# A nanobody against a YbjN domain-containing protein

A phenylalanine lies on one strand of the YbjN domain-containing protein from Prevotella, its aromatic ring set in a site that also includes acidic side chains and lysines. This surface was the target for a nanobody (VHH). Everything said here about binding, structures and outcomes alike, was computed rather than measured.

Target sequence: MTNVDLMKEFLSSQGFKYEQDEDNDIFFKYQMRNFIFMGSDNDETFLRLVMPGVFDVTEDNRAGVLEATNAVSVSMKVVKATIVNDNVWLSAELLIDSTPVFDDIIPRVLDILLAAQQEFYKQIN

Starting nanobody: QVQLQESGGGLVQPGGSLRLSCAASGSTISAMFMGWYRQPPGKQREWVATIISPEIISYADSVKGRFAISRDNAKNTVYLQMNDLKPEDTAVYYCNAFNKYGVSWGQGTQVTVSS

Predicted structure:
């Protein structure tokens, strides 16, 4: 089974609805937040789960945003807080073995990303 | 890549209704986050509603029961039906779309609710 298949099985088993696009990215909501599972990476040795578009970046706020993303990266394991196309993304990128246990991994990664978003908002306010 | 065009804003009395439209064009966007945000005068932009599909919809607490988001896939258009409008709903309403390449925003449409 692919990581995309495992992800769909996990979401279905938890009762979460999702949409798969033509590139095999999986779009879903978890605890009222938007997530994408990046099936389009086409790399079964990695798992990448993202919260896209967490915060708009402008010329006026860029310095503060960079400080906030750095603070998140210093305080949080696993999470990259980055600016992508004038928006903040929170990404969890994991090396995984050939038989990953998604029932263990995914809830932990989702919770880490949610905590990272809360930390980012504390830093930017 | 995705272009968004809002319409349907205007002036309305308290208790009234408006329907906003957001026409999307460009790449095919069959599965992506589409949503509405608003920026009240002198305040930060705030989230209003998100739709991925007819079965995956969410609302901010302040608009639940009064606003309804929907999508017409044939027209690639997202709607926001706003009922029982209140003065605090006065804002510029923005449509957005999220995909793996980033966020697209519309130009905004003014909604004014005045007594």
């Amino acid at each position: 089974m692919t990581n995309v298949d495992l992800m769909k099985e996990f979401l279905s088993s938890q009762g979460f609805k999702y949409e798969q696009d033509e590139d095999n990215d999986i779009f879903f909501k978890y605890q009222m937040r938007n997530f994408i599972f990046m099936g389009s990476d086409n790399d079964e040795t990695f798992l990448r789960l993202v919260m896209p578009g967490v915060f708009d970046v402008t010329e006026d706020n860029r310095a503060g945003v960079l400080e906030a993303t750095n603070a998140v990266s210093v305080s949080m394991k696993v999470v990259k807080a980055t600016i992508v196309n004038d928006n903040v993304w929170l990404s969890a990128e994991l090396l995984i073995d050939s038989t990953p246990v998604f029932d263990d991994i995914i809830p932990r990664v989702l919770d880490i990303l949610l905590a990272a978003q809360q930390e980012f908002y504390k830093q930017i306010n | 890549q995705v272009q968004l065009q809002e319409s349907g804003g205007g002036l309305v009395q308290p208790g009234g209704s408006l329907r906003l439209s957001c026409a999307a064009s460009g790449s095919t966007i069959s599965a992506m986050f589409m949503g509405w945000y608003r920026q009240p005068p002198g305040k930060q932009r705030e989230w209003v509603a998100t739709i991925i599909s007819p079965e995956i919809i969410s609302y901010a607490d302040s608009v639940k029961g009064r606003f309804a988001i929907s999508r017409d896939n044939a027209k690639n258009t997202v709607y926001l039906q706003m009922n029982d409008l209140k003065p605090e709903d006065t804002a510029v309403y923005y449509c957005n779309a999220f995909n793996k390449y980033g966020v697209s925003w519309g130009q905004g449409t003014q909604v004014t609710v005045s007594s």

Residues are numbered sequentially along each chain, not by an antibody convention. In the starting model, that phenylalanine, Phe27, met the binder's Phe33 in CDR1 and Ile52 in CDR2. The rest of the CDR2 interface involved target residues such as Lys17 and Lys29, CDR3 reached a cluster of aspartates, and the framework touched the target's Met32 and Asp56.

A script chose the changes. Each variant was built from, and compared with, the best design at that point, called the parent sequence.

## 1. I56V

The CDR2 change I56V underperformed the parent sequence in silico and was dropped. Ile56 had rested against the target's Lys17, Tyr18 and Lys29, whereas the variant could not be placed reliably. Valine is one carbon shorter and may have lacked the reach to cover these side chains.

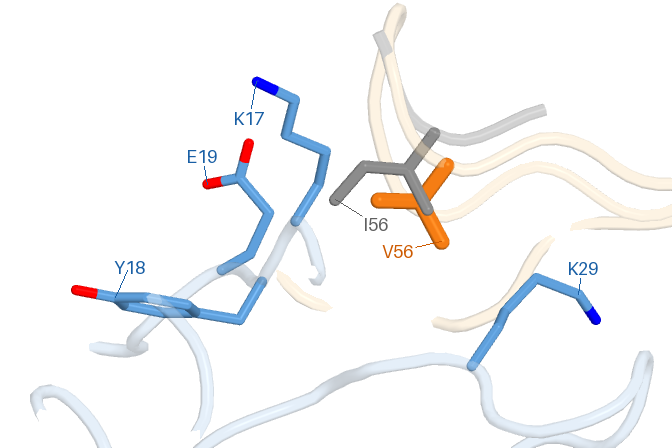
I56V, with the old side chain in gray, the new one in orange, and target residues Lys17, Tyr18, Glu19 and Lys29 in blue. Each close-up shows one of several predicted models, with close polar atoms joined by dashes; the description keeps to bonds found in a majority of the models.

## 2. I52V

The calculation disfavored I52V, also in CDR2, and the starting design remained the parent sequence. Ile52 had contacted the target's Glu19, Phe27 and Phe28. With valine the binding mode was uncertain, so a smaller nonpolar contact is only a possible explanation for the result in this background.

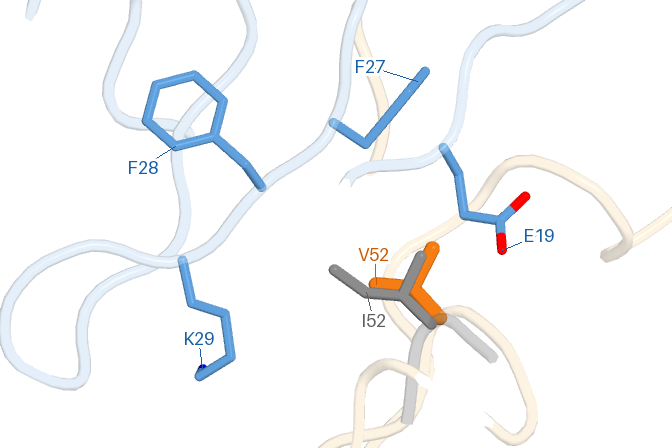
I52V beside the target's Glu19, Phe27, Phe28 and Lys29.

## 3. S58D

S58D, in CDR2, outperformed the parent sequence in silico and was carried forward. Ser58 had hydrogen-bonded to the target's Lys29 and lain against both Lys29 and Met32. Aspartate gave up the methionine contact in this model but stayed against Lys29 and formed a salt bridge with it. Pairing the lysine's positive charge with a carboxylate, in place of a neutral hydroxyl, probably supplied the gain.

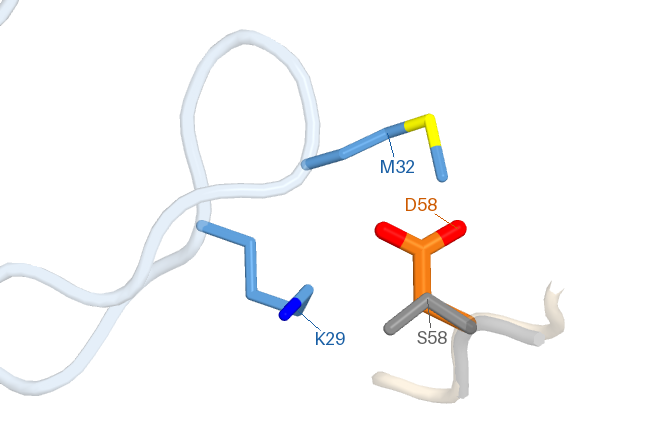
S58D with Lys29 and Met32 of the target.

## 4. I56V

Repeated with Asp58 in place, I56V was strongly disfavored by the calculation and was discarded. The fit of isoleucine against the target's Lys17, Tyr18 and Lys29 again gave way to an uncertain complex. The new salt bridge apparently could not compensate for a shorter side chain here.

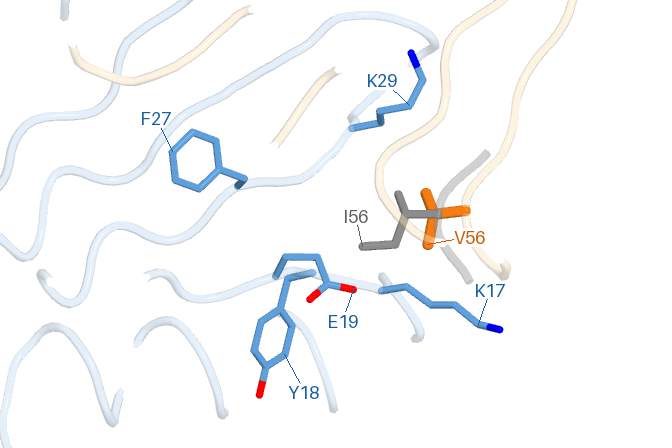
I56V among target residues Lys17, Tyr18, Glu19, Phe27 and Lys29.

## 5. N99K

The CDR3 variant N99K underperformed by a wide margin in silico and was not kept. Asn99 had only grazed the target's Phe27, Ile36 and Trp89, and no dependable complex emerged with lysine. Such faint contacts do not explain the loss, although a long, charged side chain may be hard to accommodate beside these nonpolar groups.

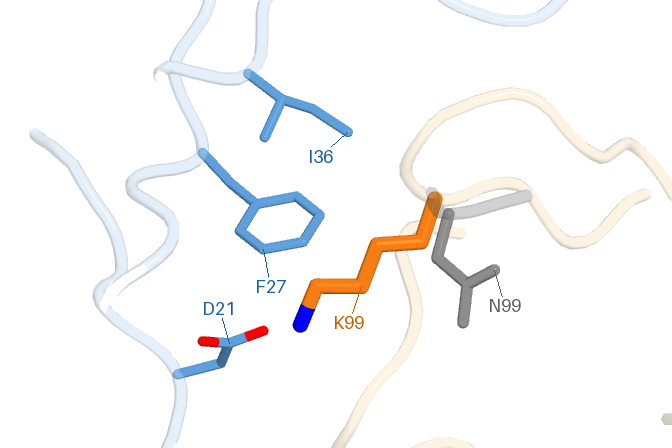
N99K laid onto the earlier design's pose, with the target's Asp21, Phe27 and Ile36.

## 6. I52V

In the Asp58 background, I52V came out about level with the parent sequence, which was retained. Valine kept the contact with the target's Glu19 but lost Phe27 and Phe28. Meanwhile the binder's Ser53 settled against Glu19 and hydrogen-bonded to it, and its Phe33 lost touch with the target's Pro52. The gains and losses may have roughly cancelled.

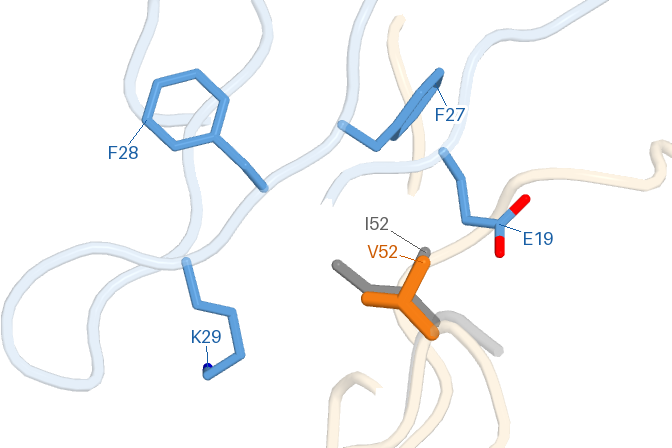
I52V and target residues Glu19, Phe27, Phe28 and Lys29.

## 7. F33Y

The calculation heavily disfavored F33Y in CDR1, so phenylalanine stayed. Its ring had nestled among the target's Phe27, Asn34, Phe35, Ile36 and Pro52, but the tyrosine variant had no trustworthy placement. Tyrosine adds only a hydroxyl, which in this largely nonpolar patch may have lacked either room or a hydrogen-bond partner.

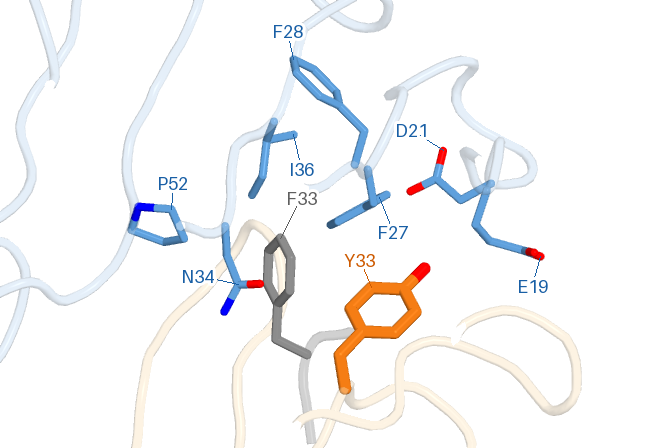
F33Y with target residues including Phe27, Phe28, Asn34, Ile36 and Pro52.

## 8. K100I

K100I, in CDR3, greatly underperformed in silico and was set aside. Lys100 had formed salt bridges with the target's Asp21, Asp23 and Asp25 and leaned on Met38. With isoleucine, the prediction did not settle on a credible complex. A nonpolar side chain cannot balance clustered carboxylates, making lost charge pairing the likely cause.

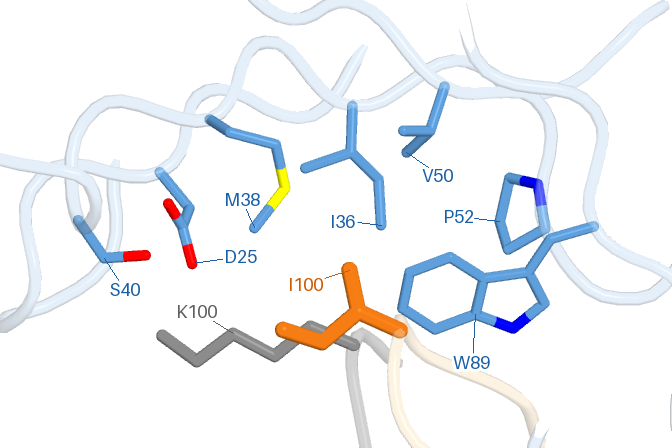
K100I with target residues including Asp25, Ile36, Met38, Pro52 and Trp89.

## 9. I56D

I56D was strongly disfavored by the calculation and went no further. In place of isoleucine's contacts with the target's Lys17, Tyr18 and Lys29, no reliable interface was predicted. An acid might seem suited to neighboring lysines, but lysine also has a long hydrocarbon stem, and position 56 probably relied on that kind of nonpolar surface.

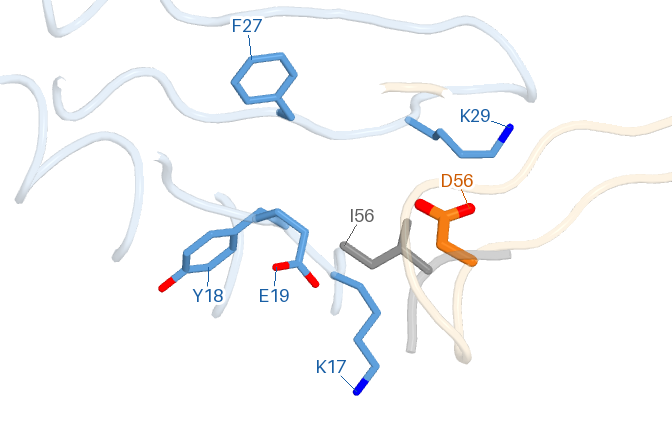
I56D near the target's Lys17, Tyr18, Glu19, Phe27 and Lys29.

## 10. F33Y+Y101L

Together, F33Y+Y101L underperformed badly in silico, and neither change was kept. In the parent sequence, Phe33 had occupied the patch around the target's Phe27 and Ile36, while Tyr101 in CDR3 made a backbone hydrogen bond to the target's Asn85. The variant's position on the target was unresolved. Because F33Y alone had already caused a large loss, the effect of Y101L could not be judged.

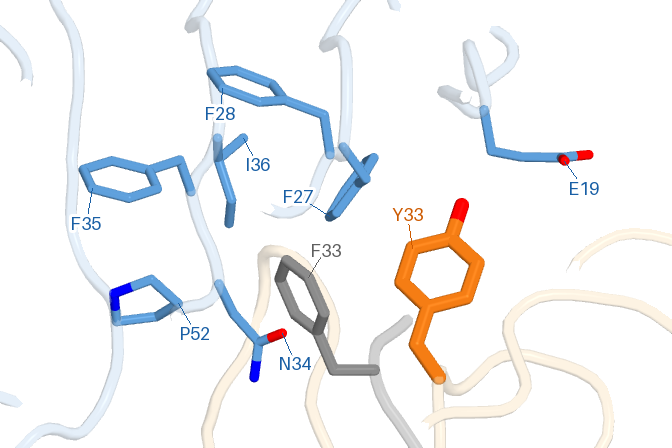
The F33Y change with target residues including Phe27, Asn34, Phe35, Ile36 and Pro52.

## 11. N99R

The calculation sharply disfavored N99R, leaving the parent sequence unchanged. Asparagine had made only glancing contact with the target's Phe27, Ile36 and Trp89, and arginine yielded no convincing arrangement. As with lysine, the contacts gave no clear reason. Added length, positive charge or a disturbed CDR3 conformation could each account for both results.

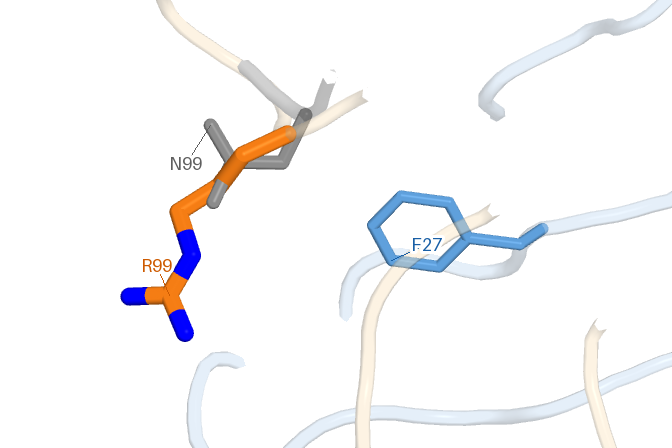
N99R beside Phe27 of the target.

## 12. F33M+D58N

F33M+D58N underperformed the parent sequence by a large margin in silico and was rejected. Methionine replaced the flat ring that had met the target's Phe27 and its neighbors, and asparagine removed the charge that had paired with the target's Lys29. The resulting complex was too uncertain to interpret. Either change, or both, could have been responsible, since neither was tested alone.

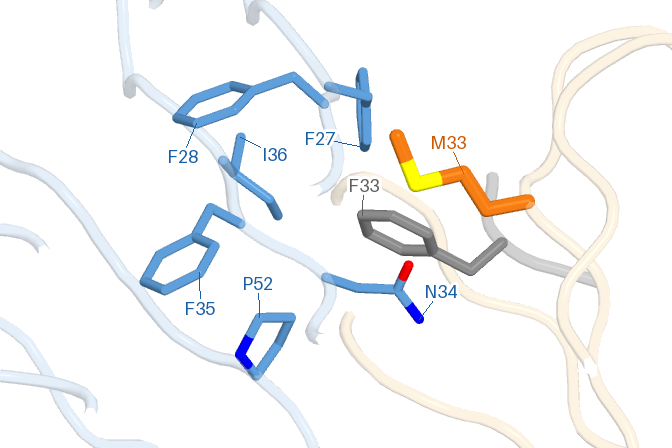
The F33M change with the target's Phe27, Phe28, Asn34, Phe35, Ile36 and Pro52.

## 13. F98T

F98T, in CDR3, was strongly favored by the calculation and entered the parent sequence alongside S58D. Phe98 had touched the target's Asn34 and Pro52, whereas threonine touched only Pro52. Elsewhere, the binder's Thr50 gained a hydrogen bond to the target's Lys29, and its Lys100 lost contact with Met38. Removing a bulky ring may have let the nanobody seat more comfortably, though these modest shifts do not fully explain so large a gain.

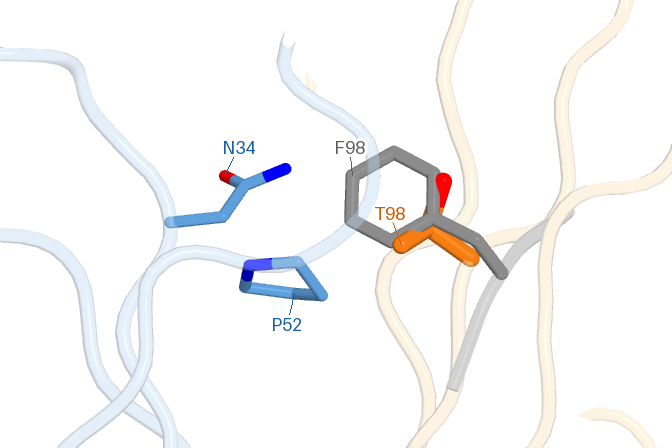
F98T with target residues Asn34 and Pro52.

## 14. I52V

With Thr98 present, I52V made no appreciable difference in silico and was not adopted. Valine held on to the target's Glu19 and Lys29 but no longer reached Phe27 or Phe28. The binder's Ala31 picked up Phe27 and its Ile56 picked up Lys29, while Thr50 lost its hydrogen bond to that lysine. Neighboring residues again seemed able to make up for the smaller side chain.

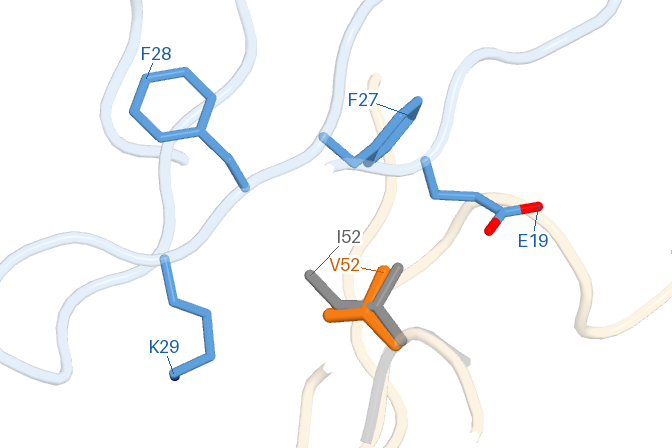
I52V shown with Glu19, Phe27, Phe28 and Lys29 of the target.

## 15. I56T

The I56T variant underperformed severely in silico, and isoleucine was retained. Ile56 had lain against the target's Lys17 and Tyr18, but threonine reached only Lys17. Threonine is branched like isoleucine, yet shorter and more polar. Taken with valine and aspartate, it suggested that this position needed isoleucine's full nonpolar reach.

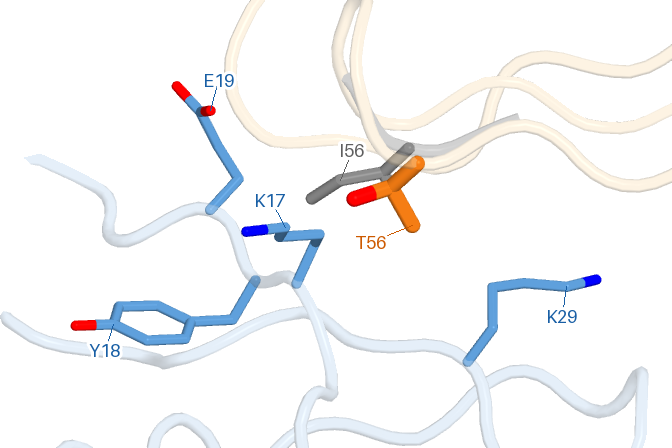
I56T beside the target's Lys17, Tyr18, Glu19 and Lys29.

## 16. A31P+I52L

The calculation favored A31P+I52L, and both changes were kept. In CDR1, Ala31 had touched only the target's Asp21, and proline added Glu19 and Phe27. Leu52 preserved isoleucine's contacts with Glu19, Phe27 and Phe28, though not Lys29.

Other binder residues adjusted as well. Phe33 exchanged the target's Phe35 for Phe28, Ile56 gained Lys29, Lys100 gained Phe27, and Thr50 lost its hydrogen bond to Lys29. Fuller enclosure of Phe27, perhaps helped by proline stiffening the loop, is a plausible explanation, but neither change can be credited separately.

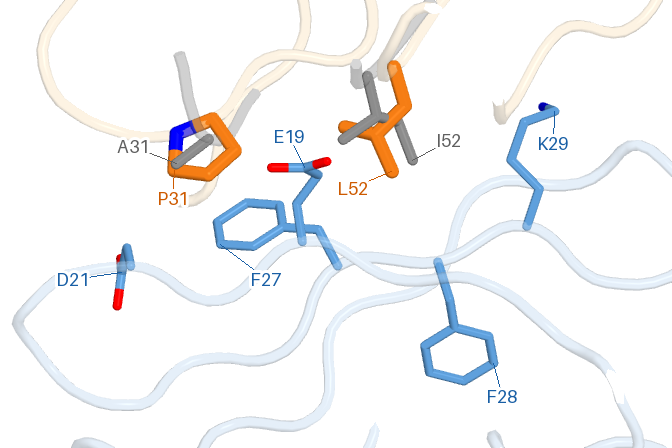
A31P+I52L with target residues Glu19, Asp21, Phe27, Phe28 and Lys29.

## The resulting design

The best design overall carried A31P+I52L+S58D+F98T. It far outperformed the starting nanobody in silico, and its interface was predicted with confidence.

Final sequence: QVQLQESGGGLVQPGGSLRLSCAASGSTISPMFMGWYRQPPGKQREWVATILSPEIIDYADSVKGRFAISRDNAKNTVYLQMNDLKPEDTAVYYCNATNKYGVSWGQGTQVTVSS

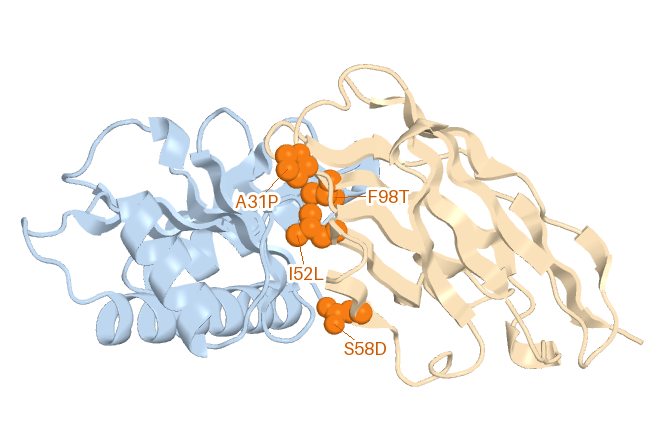
The whole final complex, with the target in pale blue, the binder in pale orange and the side chains that differ from the start as orange spheres.

## What this target wants from a binder

The predictions favor nonpolar cover over the target's Phe27 and its neighbors, supplied by the binder's Phe33 together with the Pro31 and Leu52 pair. Position 52 was comparatively tolerant, accepting valine without benefit once Asp58 was present. Position 56 was stricter, with isoleucine against the target's Lys17, Tyr18 and Lys29 preferred to every replacement tried.

Around this core, they favor complementary charges: aspartate at binder position 58 for the target's Lys29, and lysine at 100 for its Asp21, Asp23 and Asp25. At 98, the smaller threonine is preferred to phenylalanine beside the target's Pro52. In the framework, Arg45 and Trp105 met the target's Asp56, and Trp47 met Met32, in both the starting and final models, though none of these was varied.

The changes to avoid, by the same predictions, are tyrosine at 33, shorter or polar side chains at 56, long basic side chains at 99, and a nonpolar replacement such as isoleucine for Lys100. A nearby opposite charge is not enough to recommend a change, since aspartate close to the target's Lys29 was favored at position 58 and strongly disfavored at 56.